A glutamate on one helix of the target stands out in this binding site: in the starting model, nanobody side chains meet it with a salt bridge, a hydrogen bond and close packing. The target is a putative pterin-4-alpha-carbinolamine dehydratase from Pseudomonadota. All structures and outcomes described here are computed, and none has been tested experimentally.

Target sequence: MISKLTASERQAALAALPLWAEIPDRDAIHRSLRFKDFNAAFAFMTRVALMAEKMDHHPEWSNVYNRVDITLSTHDAGGLSERDLALAQFIDAAAPE

Starting nanobody sequence: EVQLVESGGGLVQAGGSLRLSCAASGRTSSLLTMGWFRQAPGKERTFVARIWVKIGIAYYADSVKGRFTISRDNAKNTVYLQMNSLKPEDTAIYYCAAEDIRYLNGEPAYWGQGTQVTVSS

Here is the predicted structure of the unmutated complex.
């Protein structure tokens, strides 16, 4: 059973994940990424998809050409959880410099 | 890859305190969490505490909340478990464990060799 982050935990997480932003009116975080071209964006999404499947935790995301928009939240928890923290850090490590 | 070395175990009377240390070495930049599990004689290994090394959020098993505190020193790649108000049921081998960003399957990727904690009544 996965629990939603407390308010103080959420604040600590956001401070440590500066590339991610809160979504208004939702307990979720968002990051927009831009790549050189579609091949780079798709390769990145493929890497994230493989990890997401291993974690059994999947992002809400979209891709238009070289842009990838990613939203993280945990439905079972009703908001952000530790699963989102792990996936956000993986995404940050997988993103190009 | 990553090696974890525990220290600080020993014999202590009920009501006493001990501080365990776990030093990580190797490719530590990929670590997400570090923490502690324990295994009493004849029992399964159980979760005690963990901390998100970059974020600083800590989690505890119900049986140790309020008595144990996990903390980190990122400059030394070390986590500490301050154990206060120790009880005989805290007697166990305490294992350091760590999750790695590359192995996000809900299980620690690395384990230490363990340190014995014995609490006498």
């Amino acid at each position: 059973m996965i629990s939603k982050l407390t308010a103080s935990e959420r604040q600590a997480a956001l401070a440590a994940l500066p590339l991610w932003a809160e979504i208004p009116d939702r307990d979720a975080i968002h990051r927009s990424l831009r790549f050189k071209d579609f091949n780079a964006a798709f390769a990145f999404m493929t890497r994230v998809a493989l990890m997401a499947e291993k974690m059994d935790h999947h992002p809400e995301w979209s891709n238009v050409y070289n842009r990838v928009d990613i939203t993280l939240s945990t439905h079972d928890a009703g908001g952000l959880s530790e699963r989102d923290l792990a996936l956000a850090q993986f995404i940050d490590a997988a993103a190009p410099e | 890859e990553v090696q974890l070395v525990e220290s600080g175990g020993g014999l202590v009377q009920a009501g006493g305190s001990l501080r365990l240390s776990c030093a990580a070495s190797g490719r530590t930049s990929s670590l997400l969490t570090m923490g502690w599990f324990r295994q009493a004689p004849g029992k399964e290994r159980t979760f005690v505490a963990r901390i998100w090394v970059k974020i600083g959020i800590a989690y505890y098993a119900d049986s140790v909340k309020g008595r144990f505190t996990i903390s980190r020193d990122n400059a030394k790649n070390t986590v500490y478990l301050q154990m206060n108000s120790l009880k005989p049921e805290d007697t166990a081998i305490y294992y350091c464990a760590a999750e790695d960003i590359r192995y996000l399957n809900g299980e620690p990727a690395y384990w230490g060799q363990g340190t014995q904690v014995t609490v006498s009544s």

Residues are numbered sequentially along each chain, without an antibody numbering scheme. The glutamate is target Glu82, and its partners are Arg50, Trp52 and Tyr59 of the nanobody's CDR2. The same loop places Ile55 and Ile57 against a helix near the target's N-terminus. Leu32 of CDR1 and Ile101 of CDR3 meet target Gln89, while Leu104 of CDR3 lies against target methionines. Each variant is compared with the baseline, the best design up to that point, and all substitutions are in the nanobody.

The first variant combines Ile55→Thr and Ile57→Val in CDR2 and is predicted to weaken binding greatly. In the baseline, Ile55 rests on a nonpolar patch formed by target Ala12, Ala13, Ala16 and Leu85, and Ile57 lies against target Glu9. The variant has no reliable modelled pose. Both side chains shrink and threonine adds a hydroxyl, so poorer hydrophobic coverage is a plausible cause, but their effects cannot be separated here.

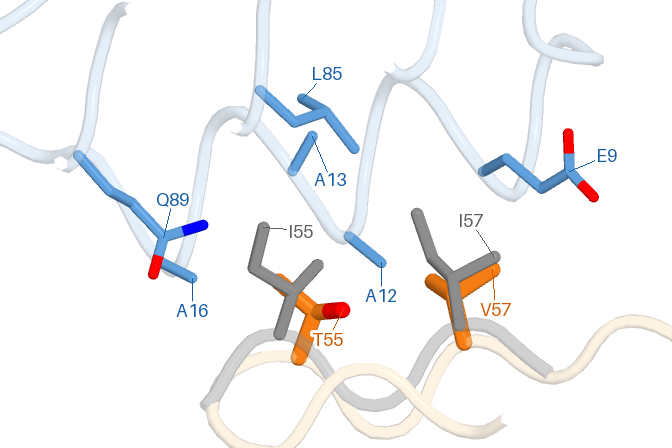
Ile55→Thr and Ile57→Val laid onto the baseline pose, with old side chains in gray, new ones in orange and target residues, including Glu9, Ala12, Ala16 and Leu85, in blue. The close-ups each come from a single predicted structure, whose polar contacts are dashed; a bond that most other predictions lack is treated as absent in the text.

Leu104→Tyr in CDR3 is predicted to strengthen binding. Leucine contacts target Met51 and Met55, whereas tyrosine keeps Met55, gives up Met51 and reaches Ala86. A flat aromatic ring suits a methionine side chain, and it may bridge the gap to the helix carrying Ala86 better than leucine can. Tyr104 enters the baseline.

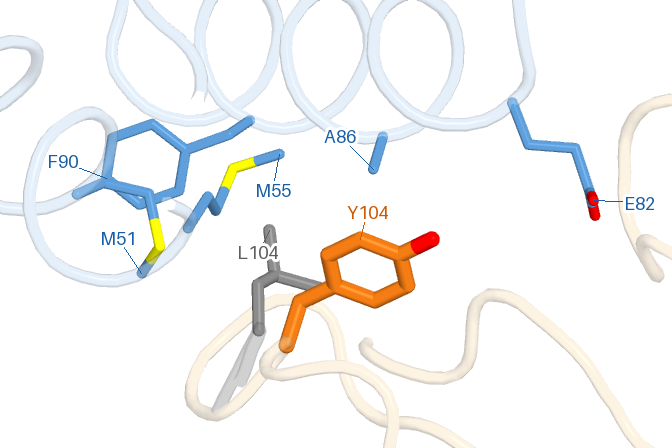
Leu104→Tyr with target Met51, Met55 and Ala86.

Pairing Ala58→Thr in CDR2 with the reversion Tyr104→Leu weakens predicted binding sharply. Ala58 only grazes target Glu9, while Tyr104 spans target Met55 and Ala86, and with both replaced the complex cannot be modelled with confidence. Losing the ring probably contributes. However, the starting design docks with Leu104, so the bulkier threonine may also play a part.

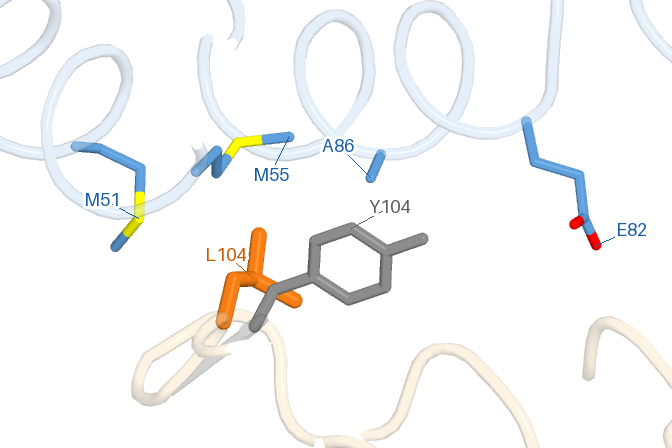
Tyr104→Leu among target Met51, Met55, Glu82 and Ala86.

With Lys54→Ser and Ile55→Leu, neighbours in CDR2, binding is predicted to be much weaker. The nanobody's Lys54 has only glancing contact with target Ala16 and Gln89, whereas Ile55 covers the alanine-rich patch. No dependable pose emerges for the variant. Leucine is as hydrophobic as isoleucine but branches farther from the backbone, so a change in fit could matter, as could the loss of the lysine.

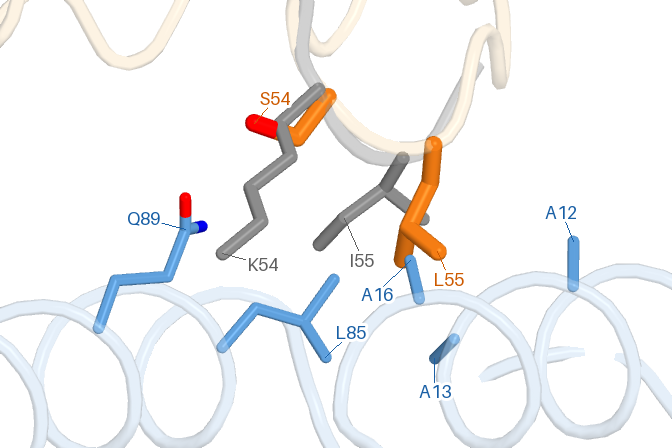
Lys54→Ser and Ile55→Leu laid onto the baseline pose beside target Ala12, Ala13, Ala16, Leu85 and Gln89.

Two CDR3 substitutions, Ile101→Leu and Arg102→His, together strengthen predicted binding. Ile101 contacts target Gln89 and Phe90, and leucine retains only Phe90. Arg102 merely brushes the target's Met51 and Lys54, while histidine forms a backbone hydrogen bond with that lysine. The new bond is a plausible source of the gain, as is removing a positive charge near a lysine, but neither substitution is tested alone. Both are carried forward.

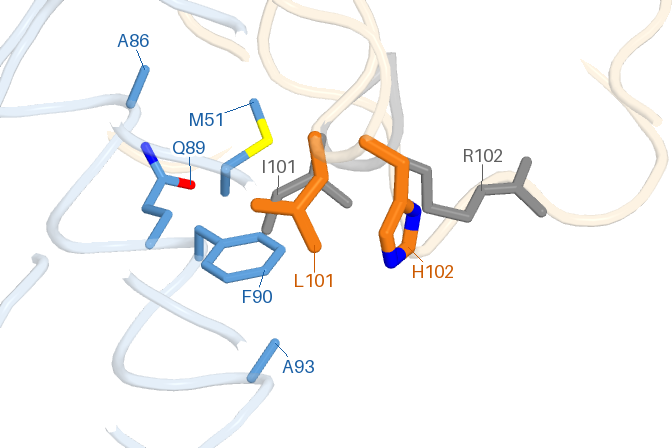
Ile101→Leu and Arg102→His with target Met51, Gln89, Phe90 and Ala93.

Tyr104→Lys is predicted to weaken binding severely. The ring that lies against target Met55 and Ala86 gives way to a flexible chain with a charged tip, and the nanobody's placement becomes uncertain. Lysine probably offers too little flat, nonpolar surface for these partners, and its charge would be costly to bury among them.

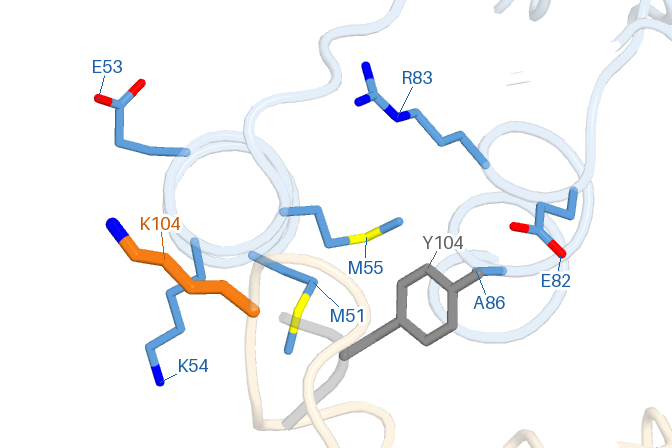
Tyr104→Lys near target Met55, Glu82, Arg83 and Ala86.

A large loss of predicted binding follows Ile57→Thr in CDR2. Both residues lie against target Glu9, so the contacts alone do not explain the result. Threonine keeps the branching of isoleucine but is shorter and more polar, and it may cover less of the glutamate's hydrocarbon stem. A charged target residue does not necessarily call for a polar partner.

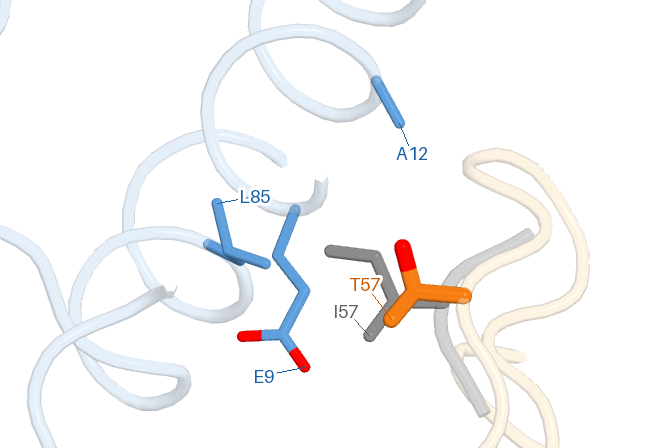
Ile57→Thr with target Glu9, Ala12 and Leu85.

In CDR1, Leu32→Tyr is predicted to weaken binding substantially. Leu32 sits against target Ala86 and Gln89 in the baseline, and the tyrosine variant yields no trustworthy pose. The space beside this helix may be too confined for a long, rigid ring, even though the same residue is favored at nanobody position 104.

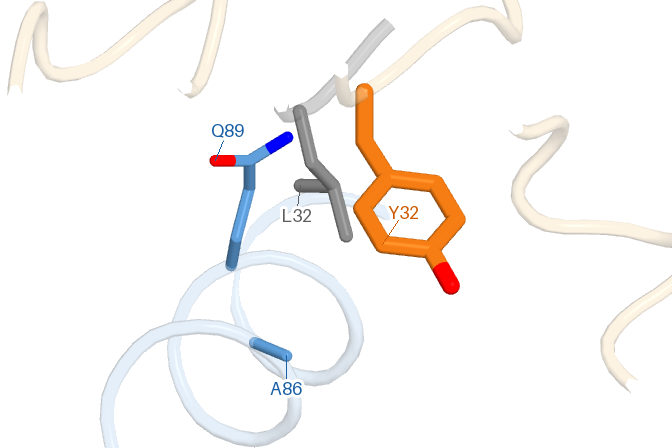
Leu32→Tyr beside target Ala86 and Gln89.

Combining Trp52→Tyr in CDR2 with Tyr104→Leu gives far weaker predicted binding. Trp52 hydrogen bonds to target Glu82 and lies against Glu82, Leu85 and Ala86. Tyrosine preserves the interactions with Glu82 but loses Leu85 and Ala86. Leu104 returns to target Met51 and Met55, also leaving Ala86, and nanobody Ile55 picks up target Gln89. Keeping the hydrogen bond appears insufficient when both substitutions withdraw nonpolar contact from the same helix.

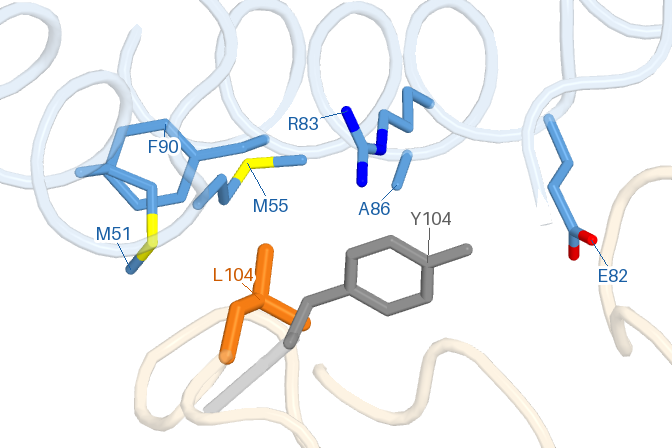
Tyr104→Leu with target Met51, Met55, Ala86 and Phe90.

Tyr104→Asp also weakens predicted binding by a wide margin. The baseline contacts with target Met55 and Ala86 have no clear counterpart, because the variant cannot be placed reliably. Aspartate is short and charged, a poor match for those side chains. With either sign of charge disfavored, this position appears to need a broad, uncharged surface.

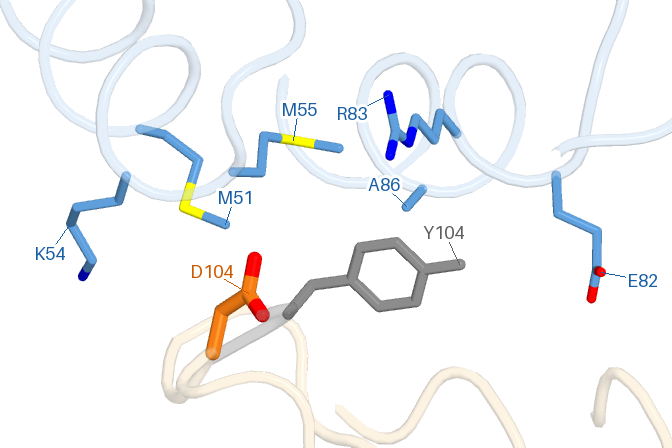
Tyr104→Asp laid onto the baseline pose near target Met51, Met55, Arg83 and Ala86.

The variant carrying Lys54→Gly and His102→Gln is predicted to bind much more weakly. Glycine keeps a faint contact with target Ala16 but loses Gln89. Glutamine lacks the backbone hydrogen bond that His102 makes with the target's Lys54, and only skims that residue, Met51 and Phe90. Nanobody Ile55 also trades target Ala12 for Gln89. The lost bond and a more flexible CDR2 could each contribute.

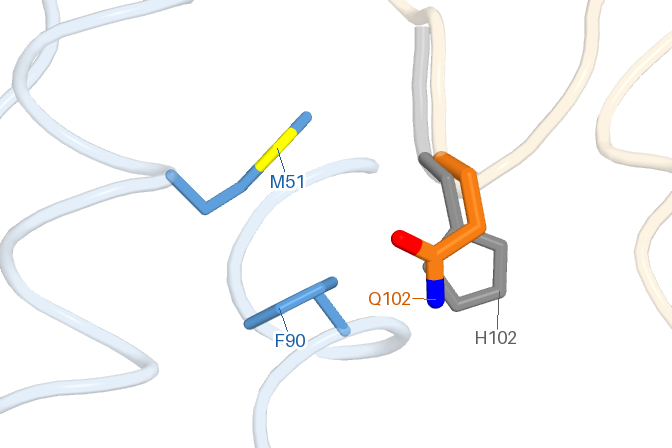
His102→Gln with target Met51 and Phe90.

Ile57→Val together with Tyr104→Leu is predicted to weaken binding considerably. These substitutions shorten the side chain against target Glu9 and remove the ring against target Met55 and Ala86, and no convincing pose remains. Trimming packing in both CDR2 and CDR3 may be more than the interface tolerates, although the share of each is unresolved.

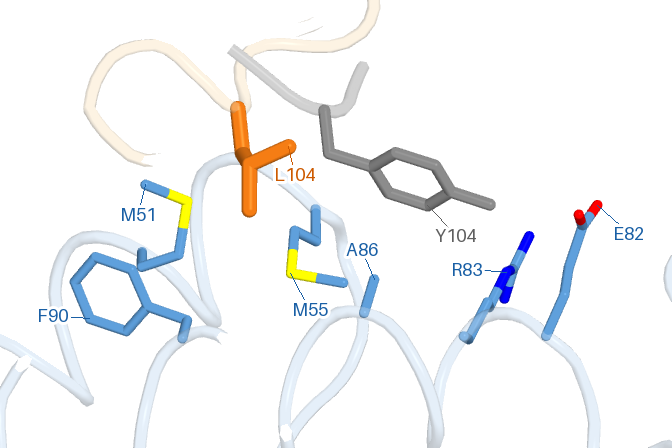
Tyr104→Leu near target Met51, Met55, Ala86 and Phe90.

Trp52→Tyr on its own causes a steep drop in predicted binding. Tryptophan combines a hydrogen bond to target Glu82 with a double ring broad enough to reach Leu85 and Ala86, and the tyrosine variant has no well-defined pose. Since tyrosine can make that bond in the earlier paired variant, its smaller ring is the likelier shortcoming. The contacts do not explain why that pair retains a pose.

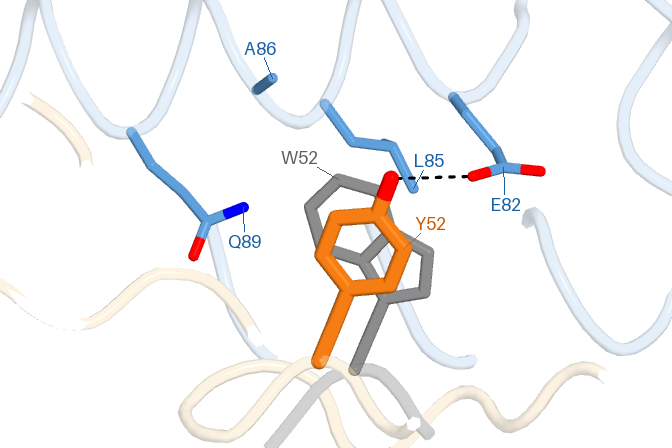
Trp52→Tyr with target Glu82, Leu85, Ala86 and Gln89.

When Trp52→Tyr is joined by Ile57→His, predicted binding is again far weaker than the baseline. The tryptophan's contacts around target Glu82 and the isoleucine's contact with target Glu9 give way to an uncertain arrangement. Histidine could in principle hydrogen bond to a glutamate, but it provides no rescue. Because Trp52→Tyr is already strongly disfavored alone, this variant says little about histidine itself.

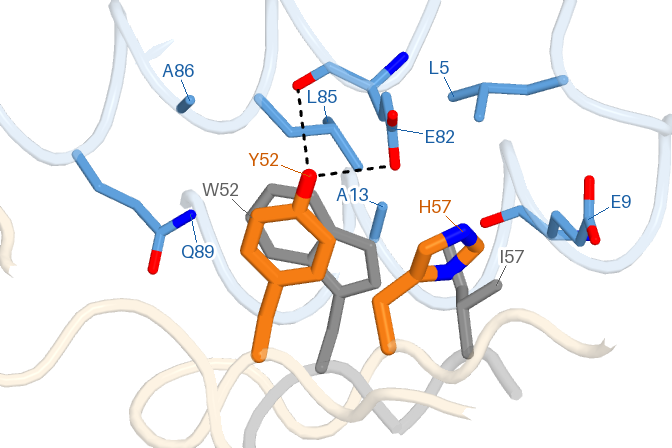
Trp52→Tyr and Ile57→His with target Glu9, Glu82, Leu85 and Ala86.

Leu101→Met in CDR3 is predicted to strengthen binding. Leucine contacts only target Phe90, while methionine keeps Phe90, regains Gln89 and extends to Ala93. Its longer, unbranched side chain can probably follow the helix surface farther than either leucine or isoleucine, and sulfur interacts favorably with aromatic rings. The baseline now includes Met101.

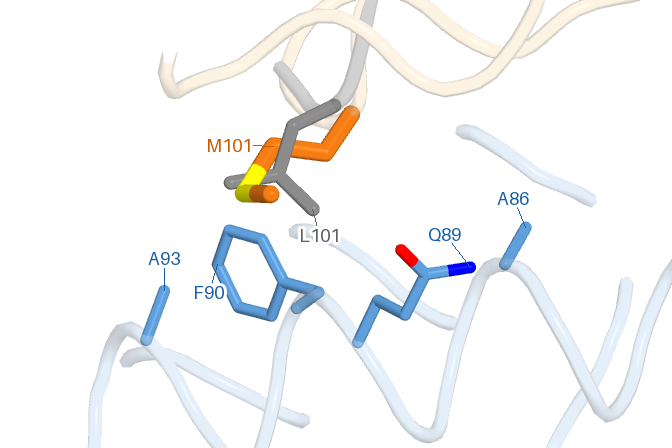
Leu101→Met with target Ala86, Gln89, Phe90 and Ala93.

Replacing the nanobody's CDR2 lysine, Lys54→His, weakens predicted binding. Each residue makes only light contact with target Ala16 and Gln89, so the contacts offer no explanation. The lysine's charge or its effect on the loop may matter despite its peripheral position.

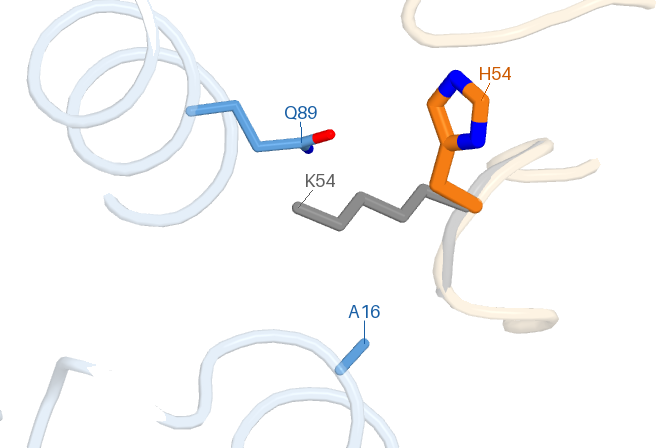
Lys54→His beside target Ala16 and Gln89.

For Ile55→Arg, the prediction is a major weakening of binding. Isoleucine fits against target Ala12, Ala13, Ala16 and Leu85, whereas the arginine variant finds no credible pose. These side chains offer nothing to pair with a buried positive charge, and arginine is much longer. Along with the earlier threonine and leucine variants, each of which carries a second substitution, this suggests a patch selective for both shape and hydrophobicity.

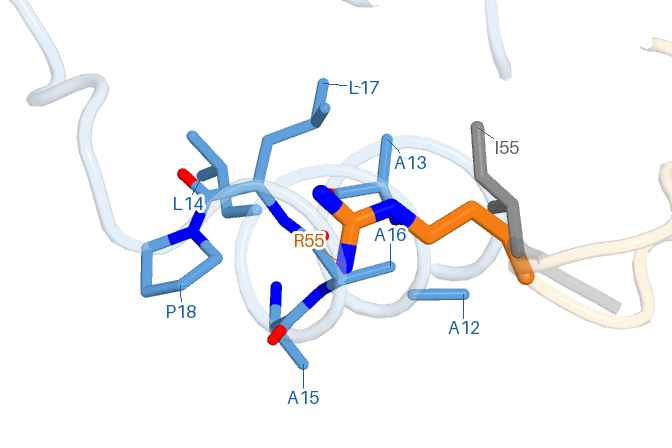
Ile55→Arg laid onto the baseline pose near target Ala12, Ala13, Ala16 and Leu17.

Ile57→Val as a single substitution is predicted to weaken binding. Valine still lies against target Glu9, so no lost partner accounts for the decline, though being a carbon shorter it may pack less fully. The predicted penalty is milder than that of the similarly sized threonine on an earlier baseline, consistent with a preference for nonpolar bulk.

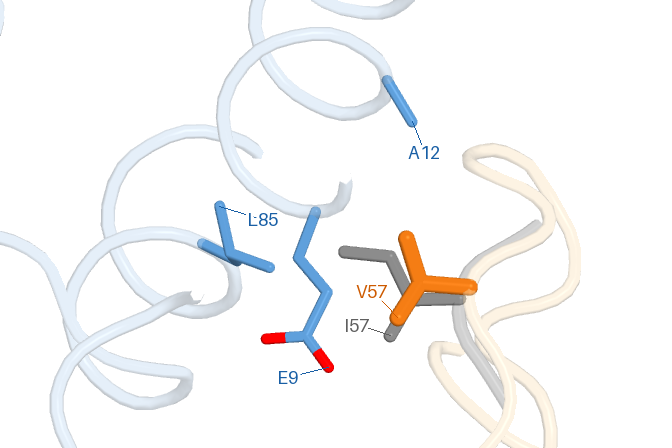
Ile57→Val with target Glu9, Ala12 and Leu85.

Predicted binding weakens with Leu32→Ile in CDR1. The two isomers contact the same target residues, Ala86 and Gln89, leaving the difference unexplained by the contacts. Branching next to the backbone may fit this spot less well. Together with the tyrosine result, this points to a preference for leucine's particular size and shape.

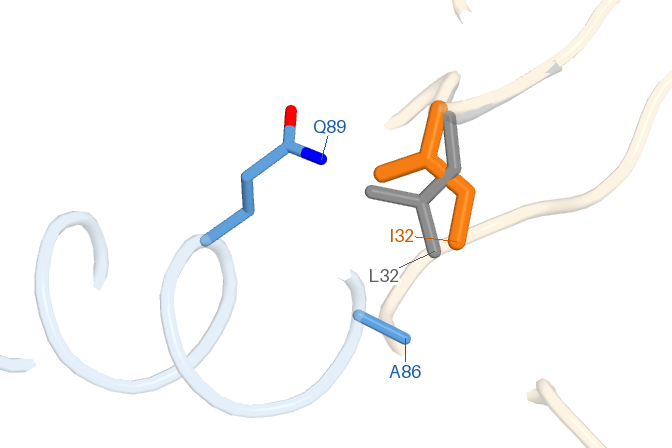
Leu32→Ile beside target Ala86 and Gln89.

The best design overall is the baseline carrying Ile101→Met, Arg102→His and Leu104→Tyr relative to the start, all in CDR3. It is predicted to bind much more strongly than the starting nanobody, and its interface is modelled with confidence.

Final nanobody sequence: EVQLVESGGGLVQAGGSLRLSCAASGRTSSLLTMGWFRQAPGKERTFVARIWVKIGIAYYADSVKGRFTISRDNAKNTVYLQMNSLKPEDTAIYYCAAEDMHYYNGEPAYWGQGTQVTVSS

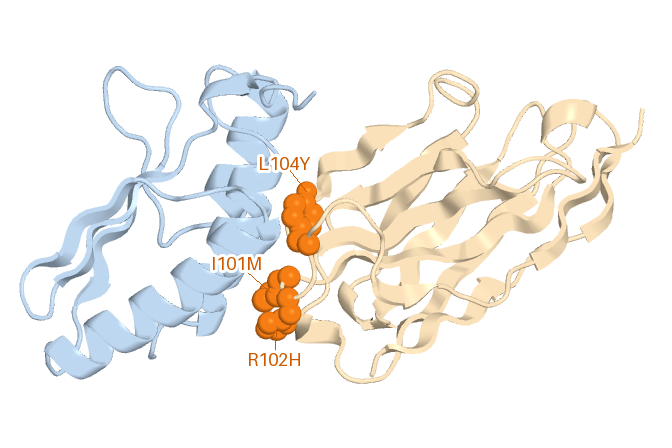
The final complex, with the target in pale blue, the nanobody in pale orange and the substituted side chains Met101, His102 and Tyr104 as orange spheres.

The predictions favor a binder that satisfies target Glu82 while covering the nonpolar helix surfaces around it. Nanobody Trp52 does both, supplying a hydrogen bond and a large ring against target Leu85 and Ala86. Arg50 provides the salt bridge and Tyr59 lies against target Glu9 and Glu82, although neither is varied here. Isoleucine is favored at position 55 for the alanine-rich patch and at position 57 against target Glu9, and leucine at position 32 against target Ala86 and Gln89.

In CDR3, the predictions favor a long, flexible, hydrophobic side chain at position 101, reaching target Gln89, Phe90 and Ala93, and an aromatic ring at position 104, spanning target Met55 and Ala86. Histidine at position 102 makes a backbone hydrogen bond with the target's Lys54 and rests against Phe90 in the final model, but its individual contribution is not isolated. The nanobody's own Lys54 is best retained despite its slight contacts. The changes to avoid, according to these predictions, are a charge at position 55 or 104, a smaller ring at 52, a shorter or more polar side chain at 57, and either tyrosine's bulk or isoleucine's branching at 32.